User: A tryptophan sits beside a proline in a short helix of my target, a cyclophilin-like domain-containing protein from Campylobacter. How does my minibinder meet it?

Target: MEIKFSFDGNAFLIVLDDNAAAREFYAMLPLEFEMSDYVGKEKIAHLDKRLSLENMQGYEPQIGDFFYFSPWGNIGIFYEKQPPYTGLIKLGVIKEPKEELIKRLRDKKQNFKAIIEKHSK

Starting binder: GDEEFYKEYDEKFEELLKEHKKLFGGKHSDELEEAKEIFKKFKKEEDKEMLEIFIGAFKDRIKRLANQ

Advisor: Binder E34 and I38 on helix 2, with F54, F58 and R61 on helix 3, surround that tryptophan, W72. Binder F42, M50, I53, F54 and A57 cover target P71. These structures, like every gain, loss or tie that follows, are computed rather than measured. Each step is compared with the reference, the best design so far.

User: What does R64K do in the binder?

Advisor: Predicted binding is essentially unchanged, so R64 stays. On helix 3, both side chains lie against target P83 and Y85. Lysine adds a hydrogen bond to Y85, and binder Q68 reaches target V39, without evident benefit.

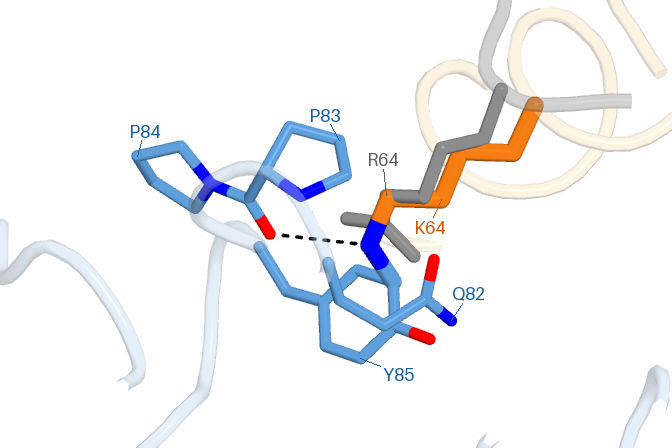
R64K near target P83 and Y85, with the old side chain gray, the new one orange and target residues blue. Dashes in these pictures mark polar contacts in a single prediction; the text counts only contacts that most of the models share.

User: And R61Y/R64I?

Advisor: The pair is predicted to destabilize the complex greatly and is dropped. Binder R61 hydrogen-bonds to target Y38 and rests against Y38, F69 and W72. The variant cannot be placed reliably, so its contacts are unknown, but these rings may prefer flexible, positively charged neighbors.

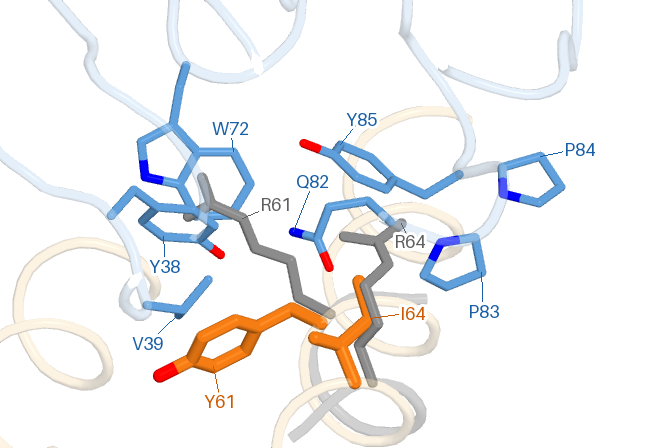
R61Y/R64I with target Y38, W72, P83 and Y85.

User: What about E31R/F54Y/D60E/R64V?

Advisor: This is a poorer predicted binder, and the reference stands. Binder E31 hydrogen-bonds to target Y38, F54 covers target P71 and W72, and D60 bonds to the backbone and side chain of target T86. With four substitutions and no dependable structure, the cause remains open.

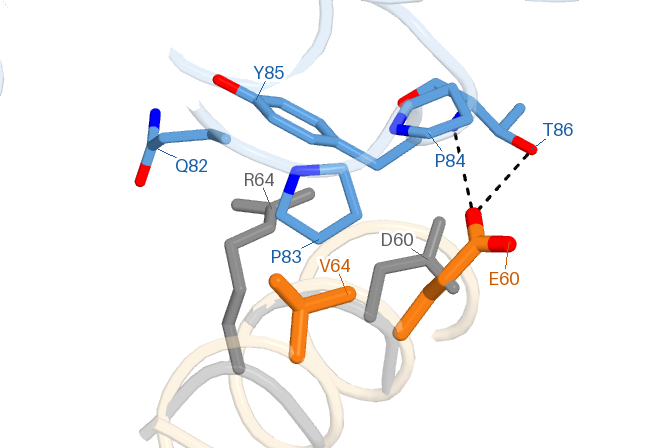
D60E and R64V beside target P83, Y85 and T86.

User: How does F42Y fare?

Advisor: It is predicted to bind more tightly and becomes the reference. The helix 2 ring still lies against target P71, and its new hydroxyl hydrogen-bonds to that proline's backbone. A phenyl ring has no such donor, so this bond is the likely reason.

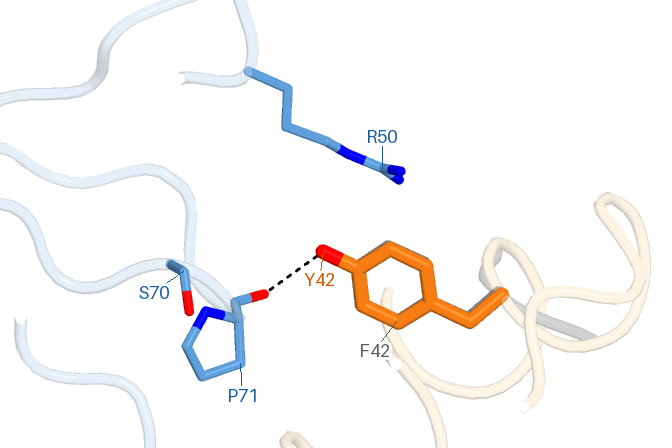
F42Y with target R50, S70 and P71.

User: What happens with M50Y?

Advisor: Predicted binding holds about level, and M50 is retained. This helix 3 methionine touches target S70 and P71, whereas tyrosine touches target R50, L53 and S70, seemingly an even exchange.

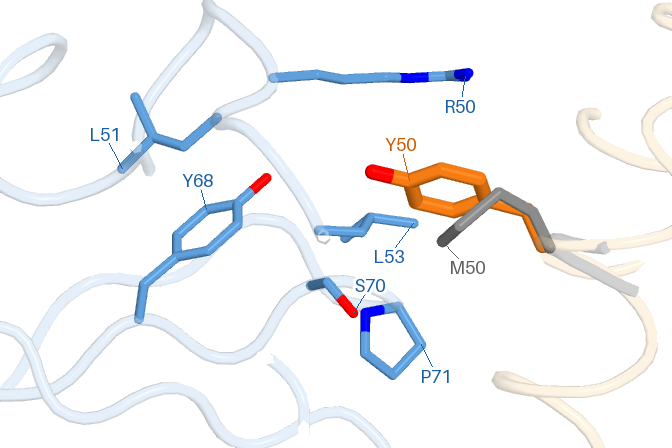
M50Y among target R50, L53, S70 and P71.

User: And Y42F/F54Y/R61H/R64M?

Advisor: Much weaker binding is predicted, so none is kept. The set removes the hydroxyl that bonds to target P71 and the arginines along target Y38 and Y85. No trustworthy arrangement emerges, and these possible costs cannot be separated.

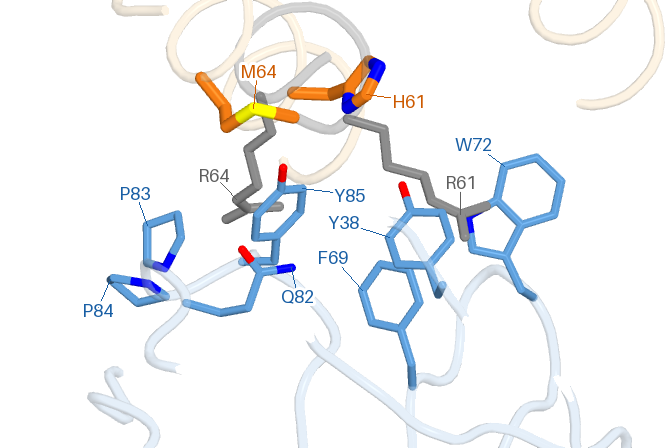
R61H and R64M near target Y38, W72, P83 and Y85.

User: What does M50L/R61T do?

Advisor: It is predicted to destabilize the complex and is set aside. Binder L50 makes the same contacts as the tolerated tyrosine, which points toward T61. Short threonine only grazes target W72, and target Y38 loses its hydrogen bonds from binder positions 61 and 31. A new salt bridge between binder E49 and target R50 seems too little to offset this.

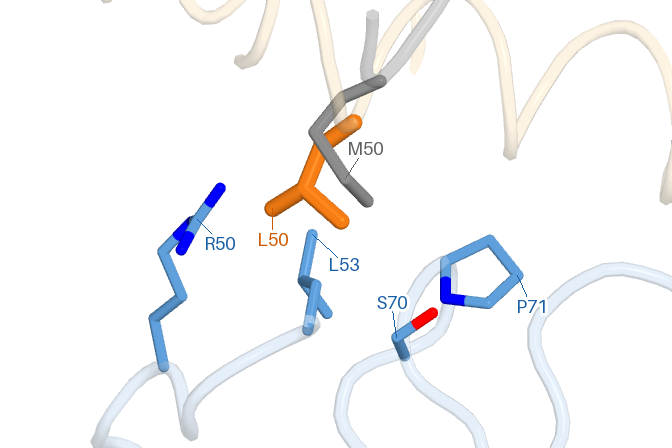
M50L beside target R50, L53, S70 and P71.

User: And A57Q/R64Y?

Advisor: This variant is predicted to bind far more weakly and is discarded. Binder A57 on helix 3 nestles against target F69, P71 and T86, where glutamine may not fit. The arginine bonded to target P84's backbone also goes. The variant's placement is uncertain, and either substitution could be responsible.

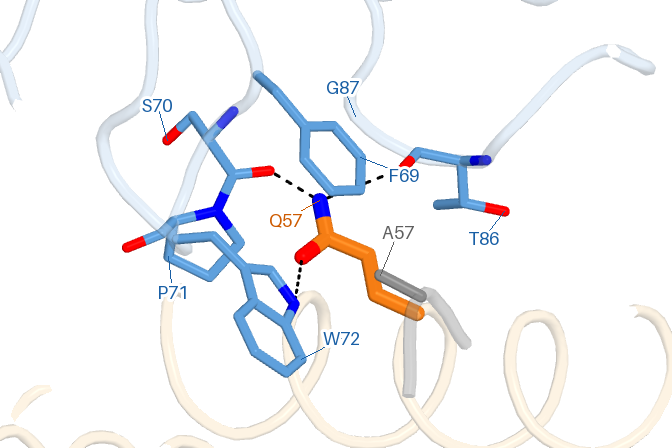
A57Q among target F69, P71 and T86.

User: How about E34T?

Advisor: The result is a poorer predicted binder, so E34 remains. From helix 2, glutamate both lies against target W72 and hydrogen-bonds to it. Threonine scarcely reaches the ring, suggesting that glutamate's length and acceptor group matter.

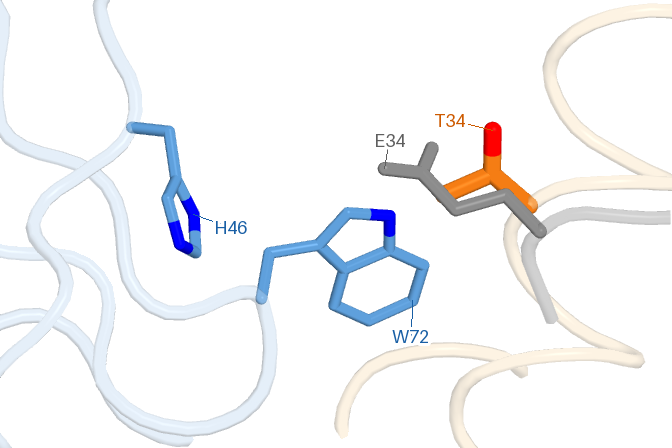
E34T with target H46 and W72.

User: And E49Q/R61K?

Advisor: Together they are predicted to stabilize the complex, and both enter the reference. Binder position 49 only brushes target L53 before and after. K61 preserves arginine's bond to target Y38 and its contacts with Y38 and W72, and also meets F69. Lysine's long, charged chain plausibly suits these rings, though neither substitution is tested alone.

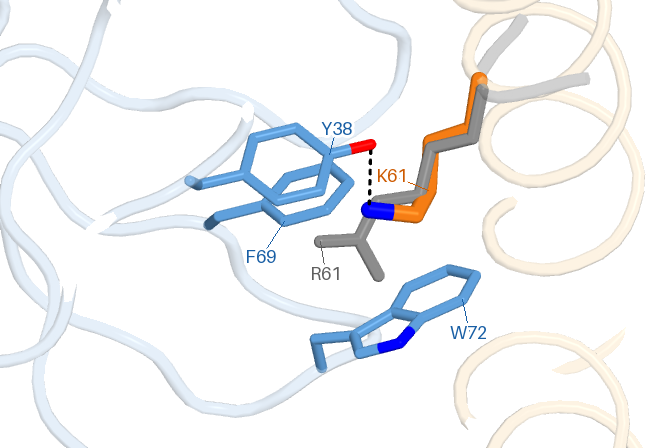
R61K with target Y38, F69 and W72.

User: What comes of E34D/I53Y/R64G/Q68R?

Advisor: It is a much poorer predicted binder and is not kept. Binder D34 loses the bond to target W72, G64 gives up target Y85, and Y53 leaves target P71 for G87 and a bond to S70. Binder R68 remains peripheral. The whole binder shifts, breaking Y42's bond to target P71, and new contacts around target Y38 and V39 apparently cannot compensate.

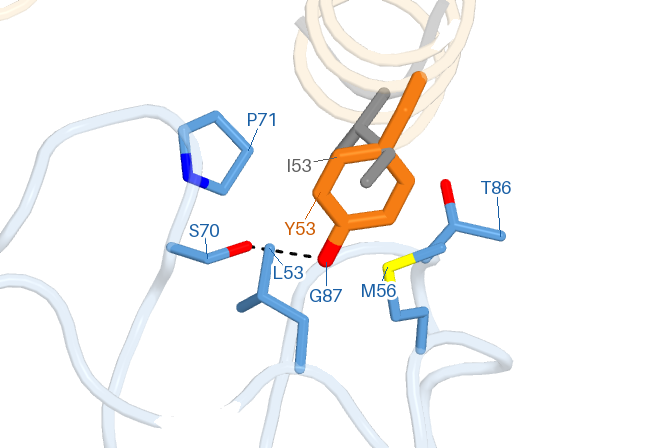
I53Y near target M56, S70, P71 and G87.

User: What about Y42F/G56E?

Advisor: Weaker binding is predicted, leaving the reference unchanged. Binder F42 still touches target R50 and P71 but loses the backbone hydrogen bond. E56 on helix 3 settles against target T86, while binder M50 loses target P71. Given the earlier F42Y result, the missing hydroxyl probably contributes.

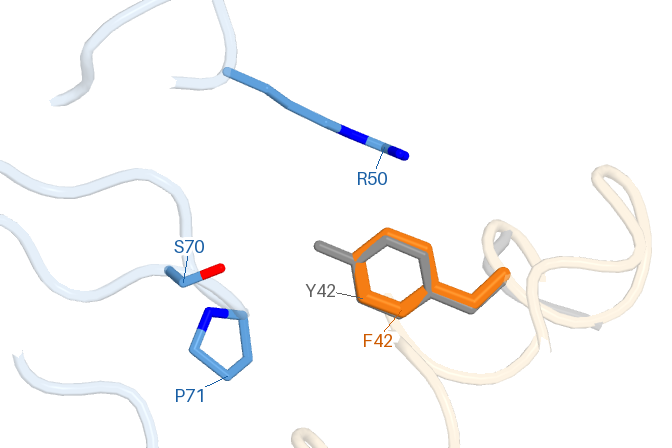
Y42F with target R50, S70 and P71.

User: And E34W/K61N?

Advisor: These are predicted to destabilize the complex severely, and both are dropped. Binder W34 touches target W72 but hydrogen-bonds to target H46 instead. N61 keeps a bond to target Y38 while losing the packing against Y38, F69 and W72. That bond alone may be insufficient at position 61, although the two effects are entangled.

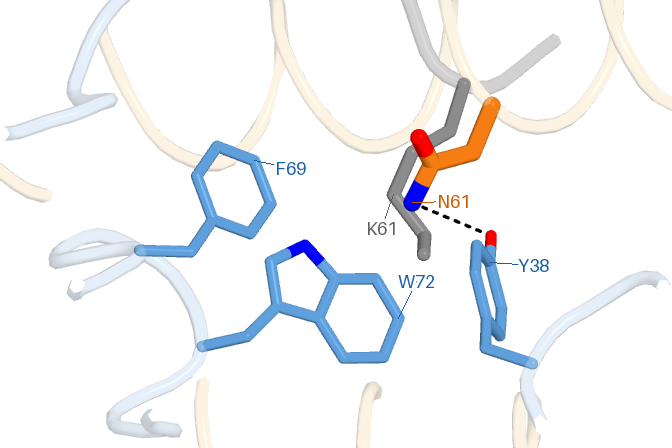
K61N beside target Y38, F69 and W72.

User: How does E34H/Y42F do?

Advisor: It is predicted to bind more weakly, so the reference holds. Binder H34 still rests on target W72, and F42 on target P71, but both hydrogen bonds disappear. Simply covering these residues seems less useful than also pairing with their polar groups.

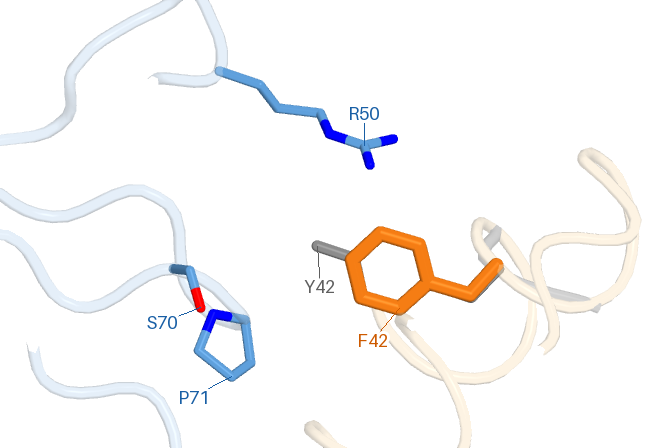
Y42F near target R50, S70 and P71.

User: And K41Q/I53A/F54Y/D60Q?

Advisor: This far poorer predicted binder is rejected. Replacing binder K41 removes a positive charge near target R50, which might help. However, I53A trims a side chain lying on target M56 and P71, F54Y adds a hydroxyl near target W72, and D60Q alters the partner of target T86. Without a reliable structure, their effects stay speculative.

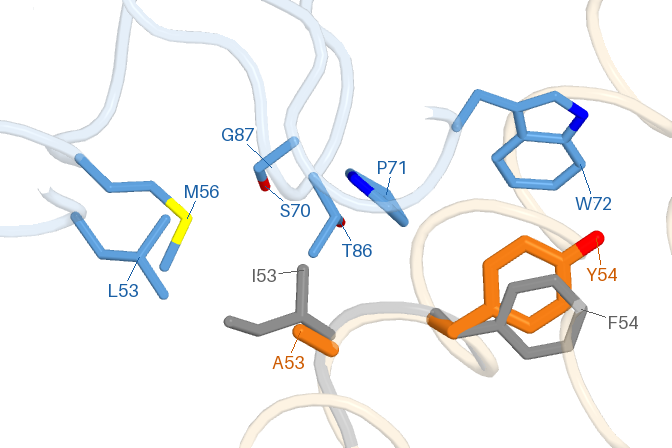
I53A and F54Y laid onto the earlier design's pose, with target M56, P71 and W72.

User: What does E11K/H20F/A57G/R64K do?

Advisor: Tighter binding is predicted, and all four join the reference. Binder positions 11 and 20 on helix 1 make no lasting target contact. G57 only skims the surface, while K64 adds target Q82 and trades a bond to Y85 for bonds to the P83 and P84 backbone. Binder K61 loses its bond to target Y38. Glycine might let the helix settle differently, but R64K alone is predicted to be neutral in the starting design, and no single substitution can take the credit.

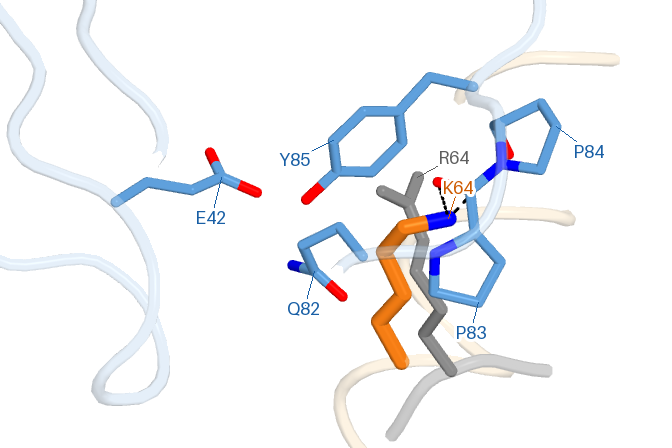
R64K with target Q82, P83, P84 and Y85.

User: How about I38Q/Y42I?

Advisor: The pair is predicted to destabilize the complex strongly, and neither is retained. Binder Q38 stays against target W72 and bonds to the P71 backbone, but binder position 42 loses its own bond there and hardly reaches target R50 or P71. Supplying that bond from elsewhere apparently cannot replace the reference's isoleucine and tyrosine.

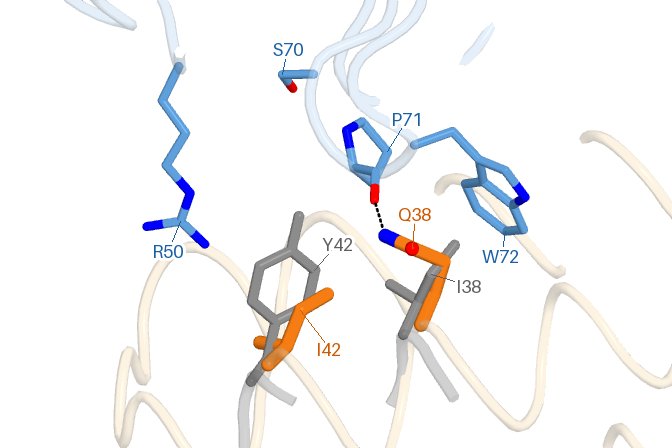
I38Q/Y42I beside target R50, P71 and W72.

User: And E31V/E52K?

Advisor: This is a better predicted binder and becomes the reference. V31 on helix 2 gives up glutamate's bond to target Y38, and position 52 on helix 3 has no persistent target contact either way. Elsewhere, binder E34 recovers a bond to target W72 that the previous reference lacks, A35 meets that ring, and K61 makes a backbone hydrogen bond to target Y38. The substituted residues' own contacts do not explain the gain, which may be indirect.

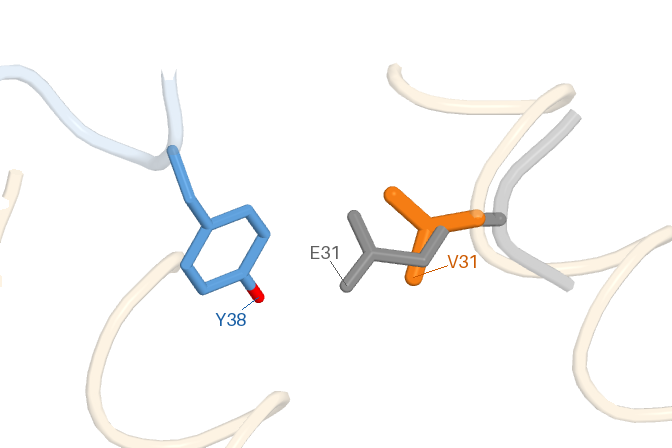
E31V with target Y38.

User: Which design comes out best, and what does this target want?

Advisor: The latest reference is a far better predicted binder than the start, with a confidently modelled interface. It carries E11K/H20F/E31V/F42Y/E49Q/E52K/A57G/R61K/R64K.

Final binder: GDEEFYKEYDKKFEELLKEFKKLFGGKHSDVLEEAKEIFKKYKKEEDKQMLKIFIGGFKDKIKKLANQ

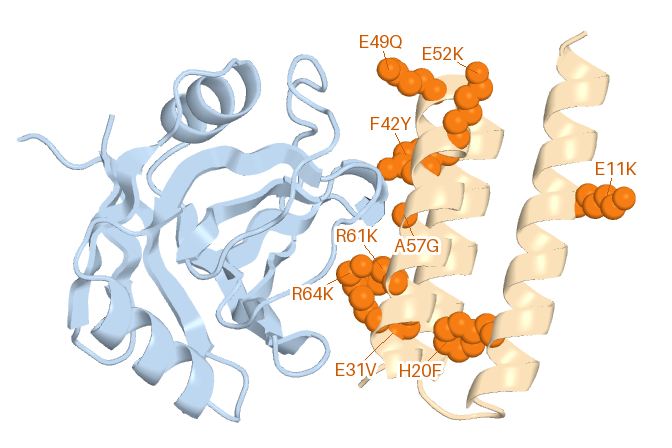
The final complex, with the target pale blue, the binder pale orange and side chains that differ from the start as orange spheres.

The predictions favor a nonpolar cover over target P71 and W72, supplied by binder A35, I38, I53, F54 and F58, with well-placed hydrogen bonds alongside. Single substitutions give the clearest support to tyrosine at binder 42, bonding to the target P71 backbone, and glutamate at 34, bonding to target W72.

Combined substitutions suggest long, positively charged side chains at binder 61 and 64, against target Y38, F69 and W72 and the Q82 to Y85 loop. The favored designs also keep binder position 57 small, D60 paired with target T86, and binder E45 and D47 in salt bridges with target R50, though those two acids are never varied.

The predictions disfavor removing the hydroxyl at binder 42 or shortening 34, as well as the combinations with short or aromatic residues at 61. F54Y and replacements of I53 or D60 likewise appear only in poorer combinations, so they warrant caution, though their individual costs are unknown.